The target was the POTRA domain of cell division protein DivIB from Clostridium acetobutylicum.

Target sequence: FNIKYINVEGNKIIKSDNIIENSKLKKGNNIFYLNLNKYKDNIMQDPYIKNVSIRQKLPNTIDIIVKER

Starting antibody Fv, numbered sequentially along each chain: VH: QVQLVQSGAEVKKPGSSVKVSCKASGGIVDNLIASWVRQAPGQGLEWMGGIRATKGIINYAQKFQGRVTITADESTSTAYMELSSLRSEDTAVYYCARPPPNLVPLDNNPGTGLAIWGQGTTVTVSS VL: QSALTQPASVSASPGQSITISCTGTSSEVENFEDVSWYQQHPGKAPKLLIFDDFLRPSGVSHRFSGSKSGNTASLTISGLQAEDEADYYCSSDGKGYTRVFGTGTKVTVL

Modelled complex:
């Protein structure tokens, strides 16, 4: 199962494409071998993001839920 | 909910051009992804091209390469399709469509999973 | 642009199941991936039923299912209802990040 989609929720000012780009998530990474803490830490580098939650949604989607400051 | 609202019907002469607009409103509209699909009377769906504006990606179906120009204005969340050198066989309903705004495809194909469709714009080319 | 091959028409009685095929042998098809299915009633914009070969968007009836084997994808409509009478189109990836639509199938509910 390879990642094809990212669902981004909770952002109002920060654009979804920026969150995805900063996360370093890539198409084709196997969903079962992801280190989710790595991607959370990458997203949290943006000082206007208060919290992030990342979940796997099989077979090919990653859910990213952010809370902005 | 995100909605796509297209410009109104047009009647054109052969040899002219038409430019159809597609404005996204409602919900989260932070990515401007649009595909253009047309349907001649009694015919099937035909993908013309699409844009992923935040990434600067524009792709055209080979059949329309050279006649279609797709652009976008991110500040107004509006995509445009212009078809030049119109002929009677270009008479069709022109749709814009997009994937759900929160479900971002990682590939560069703007035509994947077109869940949201505009109401269609009828373009009539008559001599 | 080449189209994906679909049967021109399919008919069945209410309550029956039908299957619509979609064959990706056109030279414009890249890998026959990310197959989508659309329903279109007369005078209306198409409605997405299936994407990514077999995934169903929220709000689409479980009577619609997608499958794919080799270069052929299938849409199955179980428990056929009068409202299912419509045109159906498949779509897949094309070369250069484009899309290709199928020829369309008219479903008639007898």
């Amino acid at each position: 199962f390879n990642i094809k989609y990212i669902n981004v929720e909770g952002n109002k000012i920060i654009k979804s494409d920026n969150i995805i780009e900063n996360s370093k998530l890539k198409k084709g990474n196997n969903i079962f071998y992801l280190n989710l803490n790595k991607y959370k830490d990458n997203i949290m580098q943006d000082p206007y993001i208060k919290n992030v939650s990342i979940r796997q949604k099989l077979p090919n989607t990653i859910d990213i839920i952010v809370k902005e400051r | 909910q995100v909605q796509l609202v297209q410009s109104g019907a047009e009647v054109k002469k052969p040899g002219s051009s038409v430019k159809v607009s597609c404005k996204a409103s409602g919900g989260i509209v932070d990515n401007l992804i649009a595909s253009w699909v047309r349907q001649a009377p009694g015919q099937g769906l035909e993908w013309m091209g699409g844009i992923r504006a935040t990434k600067g990606i524009i792709n055209y179906a080979q059949k329309f390469q050279g006649r279609v120009t797709i652009t976008a204005d991110e500040s107004t969340s509006t995509a445009y399709m212009e078809l030049s050198s119109l002929r009677s066989e270009d008479t069709a309903v022109y749709y814009c469509a997009r994937p759900p705004p929160n479900l971002v495809p990682l590939d560069n194909n703007p035509g994947t999973g077109l869940a949201i469709w505009g109401q269609g714009t009828t373009v009539t080319v008559s001599s | 642009q080449s189209a994906l091959t679909q049967p021109a028409s399919v008919s069945a009685s209410p309550g029956q199941s039908i299957t619509i095929s979609c064959t990706g042998t056109s030279s414009e098809v890249e890998n026959f991936e990310d197959v989508s299915w659309y329903q279109q009633h007369p005078g209306k914009a198409p409605k997405l039923l299936i994407f990514d070969d077999f995934l169903r968007p929220s709000g689409v009836s479980h009577r619609f299912s997608g499958s794919k084997s080799g270069n052929t994808a299938s849409l199955t409509i179980s428990g056929l209802q009068a409202e299912d009478e419509a045109d159906y189109y498949c779509s897949s990836d094309g070369k250069g990040y484009t899309r290709v639509f199928g020829t369309g199938t008219k479903v008639t509910v007898l």

All structures and binding effects described here were predicted by computation, not measured.

The first design combined VH N102P and L103Y in CDR-H3 with VL L55Q in CDR-L2. The starting antibody could not be placed reliably on the target, so the original residues had no assignable contacts. Predicted affinity decreased. The variant's placement was also uncertain, leaving no structural explanation.

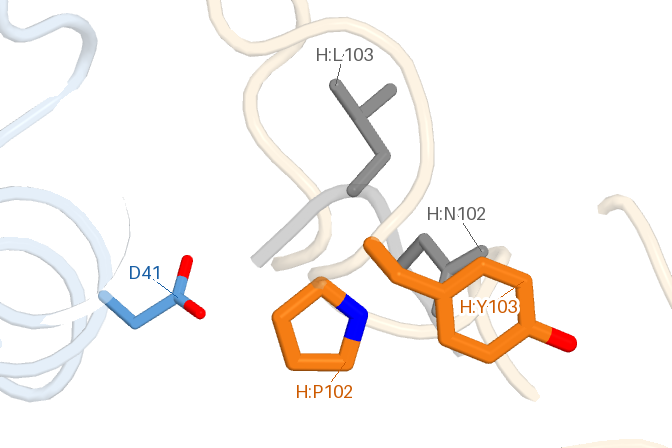
VH N102P and L103Y near target Asp41, with the parent overlaid on the variant's pose, old side chains in gray, new ones in orange and target residues in blue. Here and below, any dashes link polar atoms that lie close in one sampled model; the text follows the consensus of the predictions, so the two can differ.

Again from the starting sequence, the second design made VH D30E in CDR-H1 and VH L103E and V104A in CDR-H3, all at positions with unknown contacts. It was a poorer predicted binder, still without a dependable binding mode.

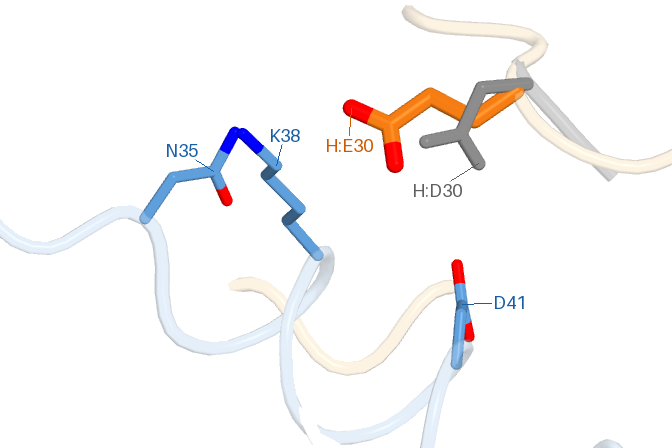
VH D30E near target Asn35, Lys38 and Asp41, with the parent overlaid on the variant's pose.

The third design paired VH V29L in CDR-H1 with VH T112K in CDR-H3, where the original contacts were likewise unknown. The modelled interface improved, and this became the parent sequence. The antibody now had a defined position on the target, although neither new residue touched it consistently. One or both may have acted through loop shape.

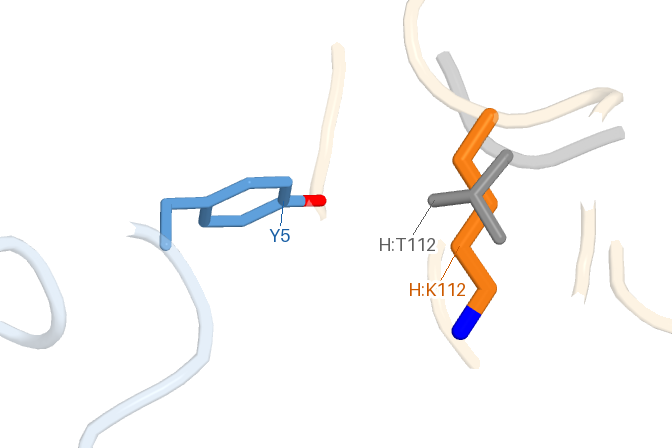
VH T112K beside target Tyr5.

Next came VH D30Y with VL D34G and L55I. VH Asp30 had hydrogen-bonded to target Asn11 and Ser16 and rested against Lys15. VL Asp34, in CDR-L1, had grazed target Tyr5, and VL Leu55 had met target Pro59. Predicted affinity was about unchanged, so the parent sequence stayed. VH Tyr30 touched target Asn11 without the old hydrogen bonds, VL Gly34 made no lasting contact, and VL Ile55 still reached target Pro59. VL Asp52 traded a salt bridge to target Lys4 for a hydrogen bond to Tyr5, so gains and losses may have balanced.

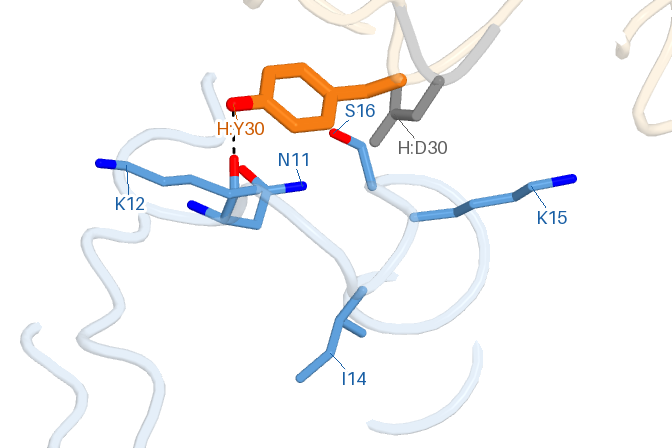
VH D30Y among target Asn11, Lys12, Ile14, Lys15 and Ser16.

The fifth design carried VH L103D and D107G in CDR-H3. The leucine had lain against target Tyr5, and the aspartate had formed a salt bridge with target Lys27. Predicted affinity fell sharply, and the antibody lost its defined placement. Putting a charge against an aromatic ring, or swapping an ion pair for flexible glycine, could each have contributed.

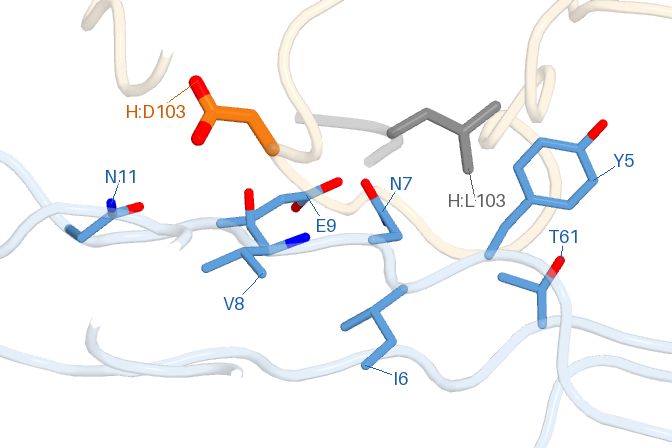
VH L103D overlaid on the parent's pose, near target Tyr5, Ile6, Asn7 and Val8.

In the sixth design, the mutations were VH V104F and L106I. The valine had touched target Ile20, and the leucine target Ile3, Lys4, Ile6 and Lys27. Their backbones had hydrogen-bonded to those of target Ile6 and Lys4, respectively. By the model, this antibody was much less likely to bind. No reliable complex emerged, perhaps because the loop as it stood could not accommodate the new side-chain shapes.

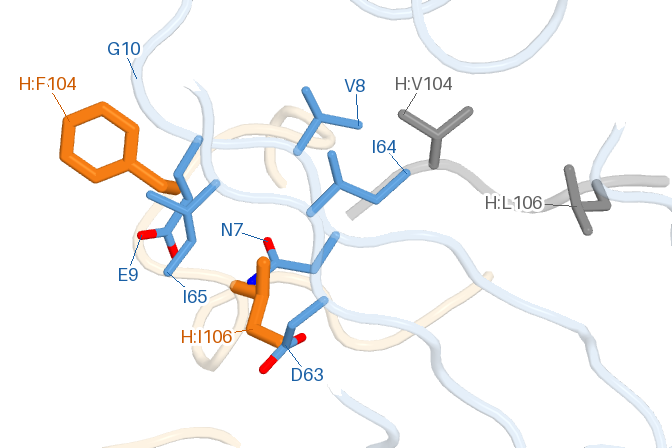
VH V104F and L106I overlaid on the parent's pose, with target Asn7, Val8, Glu9 and Ile64.

The seventh design introduced VH N102I and L106Y. VH Asn102 had paired its backbone with target Val8, while VH Leu106 had occupied the patch around target Ile3 and Ile6. The modelled interface deteriorated severely, leaving no trustworthy contacts. Tyrosine may have been too bulky for that patch, though its effect could not be separated from the isoleucine's.

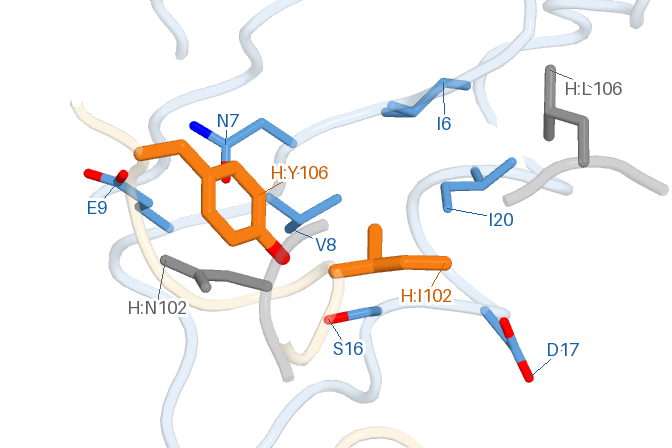
VH N102I and L106Y overlaid on the parent's pose, with target Ile6, Val8, Ser16 and Ile20.

The eighth design combined VH V104F, L106I and G111N. The valine and leucine had held the target around Ile20, Ile6 and Lys4, whereas the glycine, further along CDR-H3, had no regular partner. Predicted affinity increased greatly, and all three mutations entered the parent sequence.

Both backbone hydrogen bonds survived. VH Phe104 reached target Val8 and Ser16 as well as Ile20, spanning strand and helix, and VH Ile106 added target Lys26, although VH Asp107 lost its salt bridge. VH Asn111 made no persistent contact, yet it was the only difference from the sixth design. Replacing glycine probably favored a loop shape that let the two hydrophobic side chains fit.

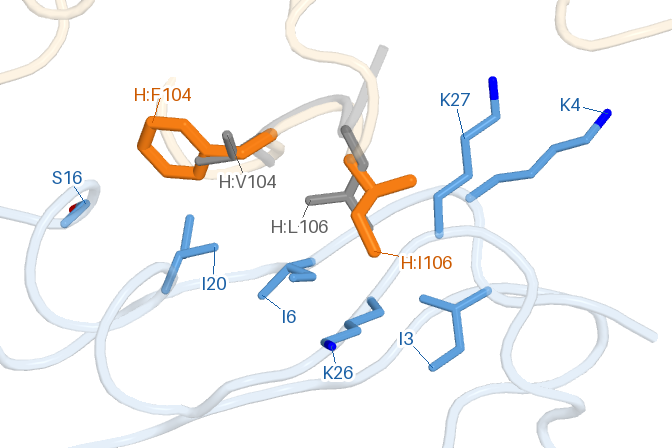
VH V104F and L106I among target Ile3, Lys4, Ile6, Ser16, Ile20, Lys26 and Lys27.

VH A115E in CDR-H3 and VL E28D in CDR-L1 made up the ninth design. Neither original residue had steadily engaged the target. The result was a far poorer predicted binder with no settled position, a loss the contacts did not explain.

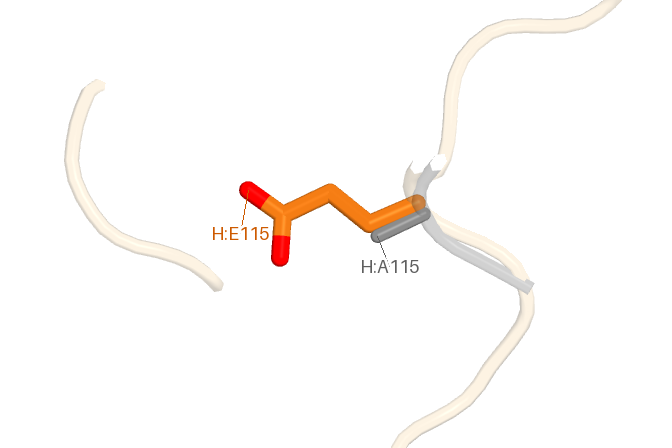
VH A115E overlaid on the parent's pose, with no target residue close enough to draw.

The tenth design made VH P99L and G113N in CDR-H3 and VL G96N in CDR-L3, again replacing residues without stable target contacts. The model found it more likely to bind, and it became the parent sequence. VH Leu99, Asn113 and Lys112 now gathered around target Tyr5, taking over from VH Pro105 and VL Phe51. VL Asp52 hydrogen-bonded to that tyrosine instead of pairing with target Lys4, while VL Asn96 had no consistent partner. A better fit around the ring was a plausible cause, but no single mutation could be credited.

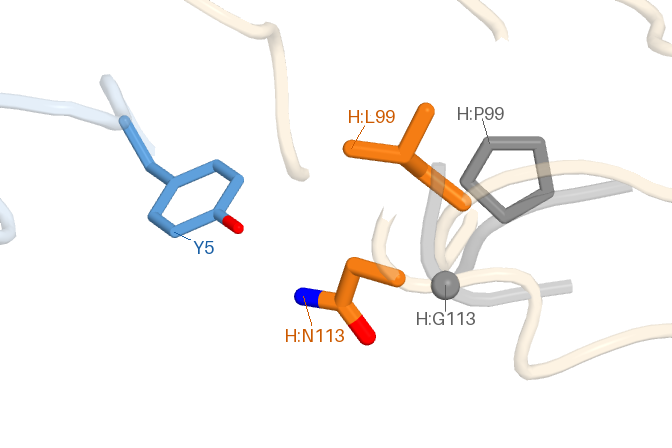
VH P99L and G113N around target Tyr5.

The eleventh design tried VH L29H and N102R. By now VH Leu29 lay against target Asn11 and Lys12, and VH Asn102 touched target Glu9 alongside its backbone bond to Val8. Predicted affinity dropped steeply, and the binding mode became uncertain. Arginine might have looked a natural partner for the glutamate, but its bulk may have disturbed the backbone pairing, or histidine may have packed less well than leucine.

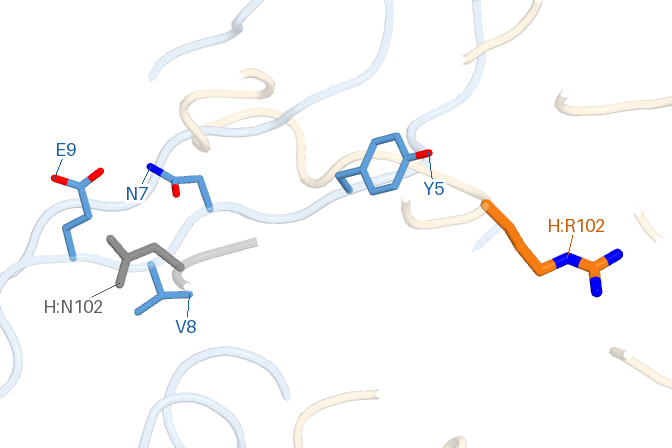
VH N102R overlaid on the parent's pose, beside target Tyr5, Asn7, Val8 and Glu9.

With VL E28D and F32L, the twelfth design changed two CDR-L1 residues that had no sustained target contact. It was about as likely to bind, by the model, and was not carried forward. The new residues also stayed out of the interface, which probably explained the tolerance, although VH Asp30 lost its contact with target Lys15 and its bond to the Ser16 backbone.

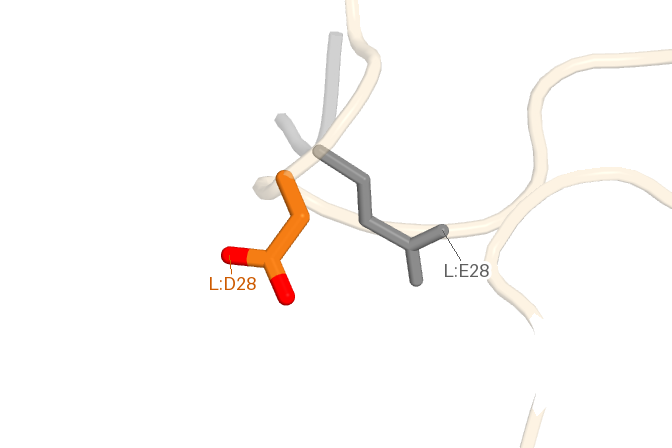
VL E28D, with no target residue near enough to show.

The thirteenth design brought VH L29V, L103Y and F104I. VH Leu29 had touched target Asn11 and Lys12, VH Leu103 target Tyr5 and Asn7, and VH Phe104 target Val8, Ser16 and Ile20. The modelled interface deteriorated markedly. VH Tyr103 gained target Thr61, but VH Val29 lost its hold on the target and VH Ile104 no longer reached target Val8. VH Lys112 and Asn113 also left target Tyr5, among other shifts. The smaller side chains at VH 29 and 104 may have lacked the necessary reach.

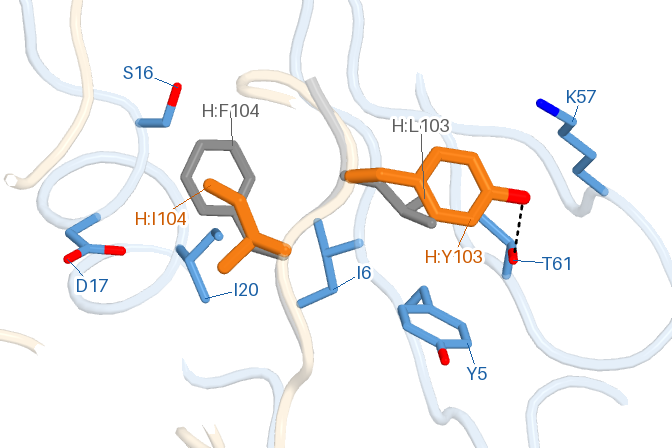
VH L103Y and F104I with target Tyr5, Ile6, Ser16, Ile20 and Thr61.

In the fourteenth design, VH A115E joined VL E28D and F32L, all at positions without regular target partners. Predicted affinity held roughly level, and the parent sequence was kept. None of the new residues engaged the target, though VH Asp30 gained a hydrogen bond to target Ser16. The pair from the ninth design was thus tolerated here, suggesting that its effect depended on the surrounding sequence.

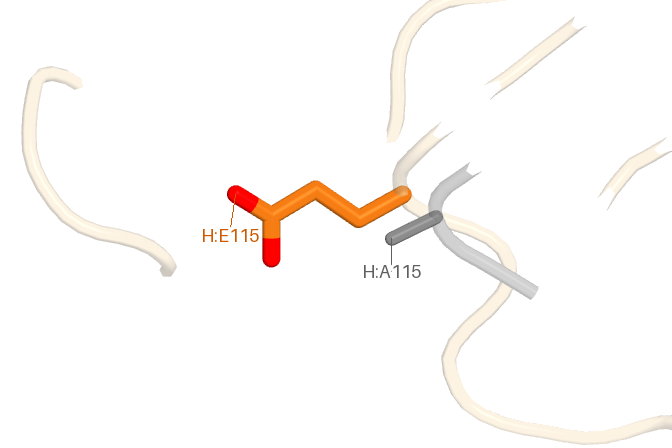
VH A115E, with no target residue within drawing range.

The fifteenth design combined VH F104Y, I106Y and D107Q. The phenylalanine had bridged target Val8 and Ile20, the isoleucine had sat among target Ile3, Lys4, Ile6, Lys26 and Lys27, and the aspartate had leaned on target Lys27. This was a much poorer predicted binder and could not be placed with confidence. A hydroxyl at VH 104 may have been costly to bury, and tyrosine at VH 106 may again have been too large.

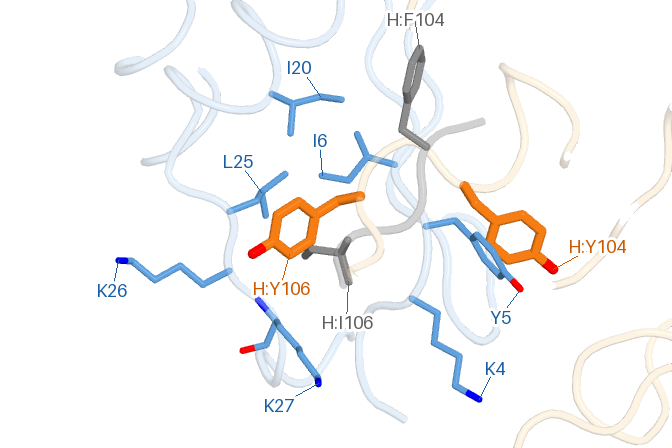
VH F104Y and I106Y overlaid on the parent's pose, near target Lys4, Ile6, Ile20, Lys26 and Lys27.

The best design overall was the tenth, carrying VH V29L, P99L, V104F, L106I, G111N, T112K and G113N, plus VL G96N. It was a far better predicted binder than the starting antibody, with an interface modelled at moderate confidence.

Final sequence: VH: QVQLVQSGAEVKKPGSSVKVSCKASGGILDNLIASWVRQAPGQGLEWMGGIRATKGIINYAQKFQGRVTITADESTSTAYMELSSLRSEDTAVYYCARLPPNLFPIDNNPNKNLAIWGQGTTVTVSS VL: QSALTQPASVSASPGQSITISCTGTSSEVENFEDVSWYQQHPGKAPKLLIFDDFLRPSGVSHRFSGSKSGNTASLTISGLQAEDEADYYCSSDGKNYTRVFGTGTKVTVL

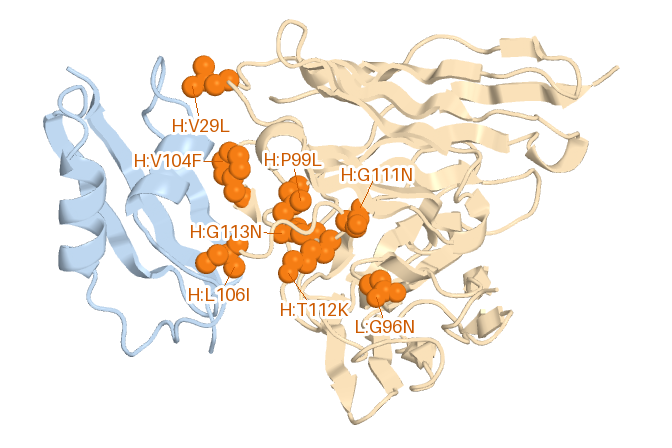
The final complex, with the target in pale blue, the binder in pale orange and side chains that differ from the start as orange spheres.

Against this target, the predictions favored a CDR-H3 whose backbone at VH 102, 104 and 106 paired with target Val8, Ile6 and Lys4. The preferred combination was asparagine at VH 102, phenylalanine at VH 104 reaching from strand to helix, and a medium-sized aliphatic side chain at VH 106. Phenylalanine and isoleucine paid off only with asparagine in place of glycine at VH 111. Target Tyr5 was best surrounded by VH Leu99, Leu103, Lys112 and Asn113, with a hydrogen bond from VL Asp52.

Around that core, the favored model placed VH Leu29 against target Asn11 and Lys12. It also matched charges, pairing VH Arg52 with target Asp17, VH Glu74 with target Lys15 and VL Asp34 with target Lys4.

The predictions argued against tyrosine at VH 106 and against replacing VH Leu29, Asn102, Leu103, Phe104 or Asp107. Each of those changes came with other mutations, so the warnings applied most firmly to the combinations tried.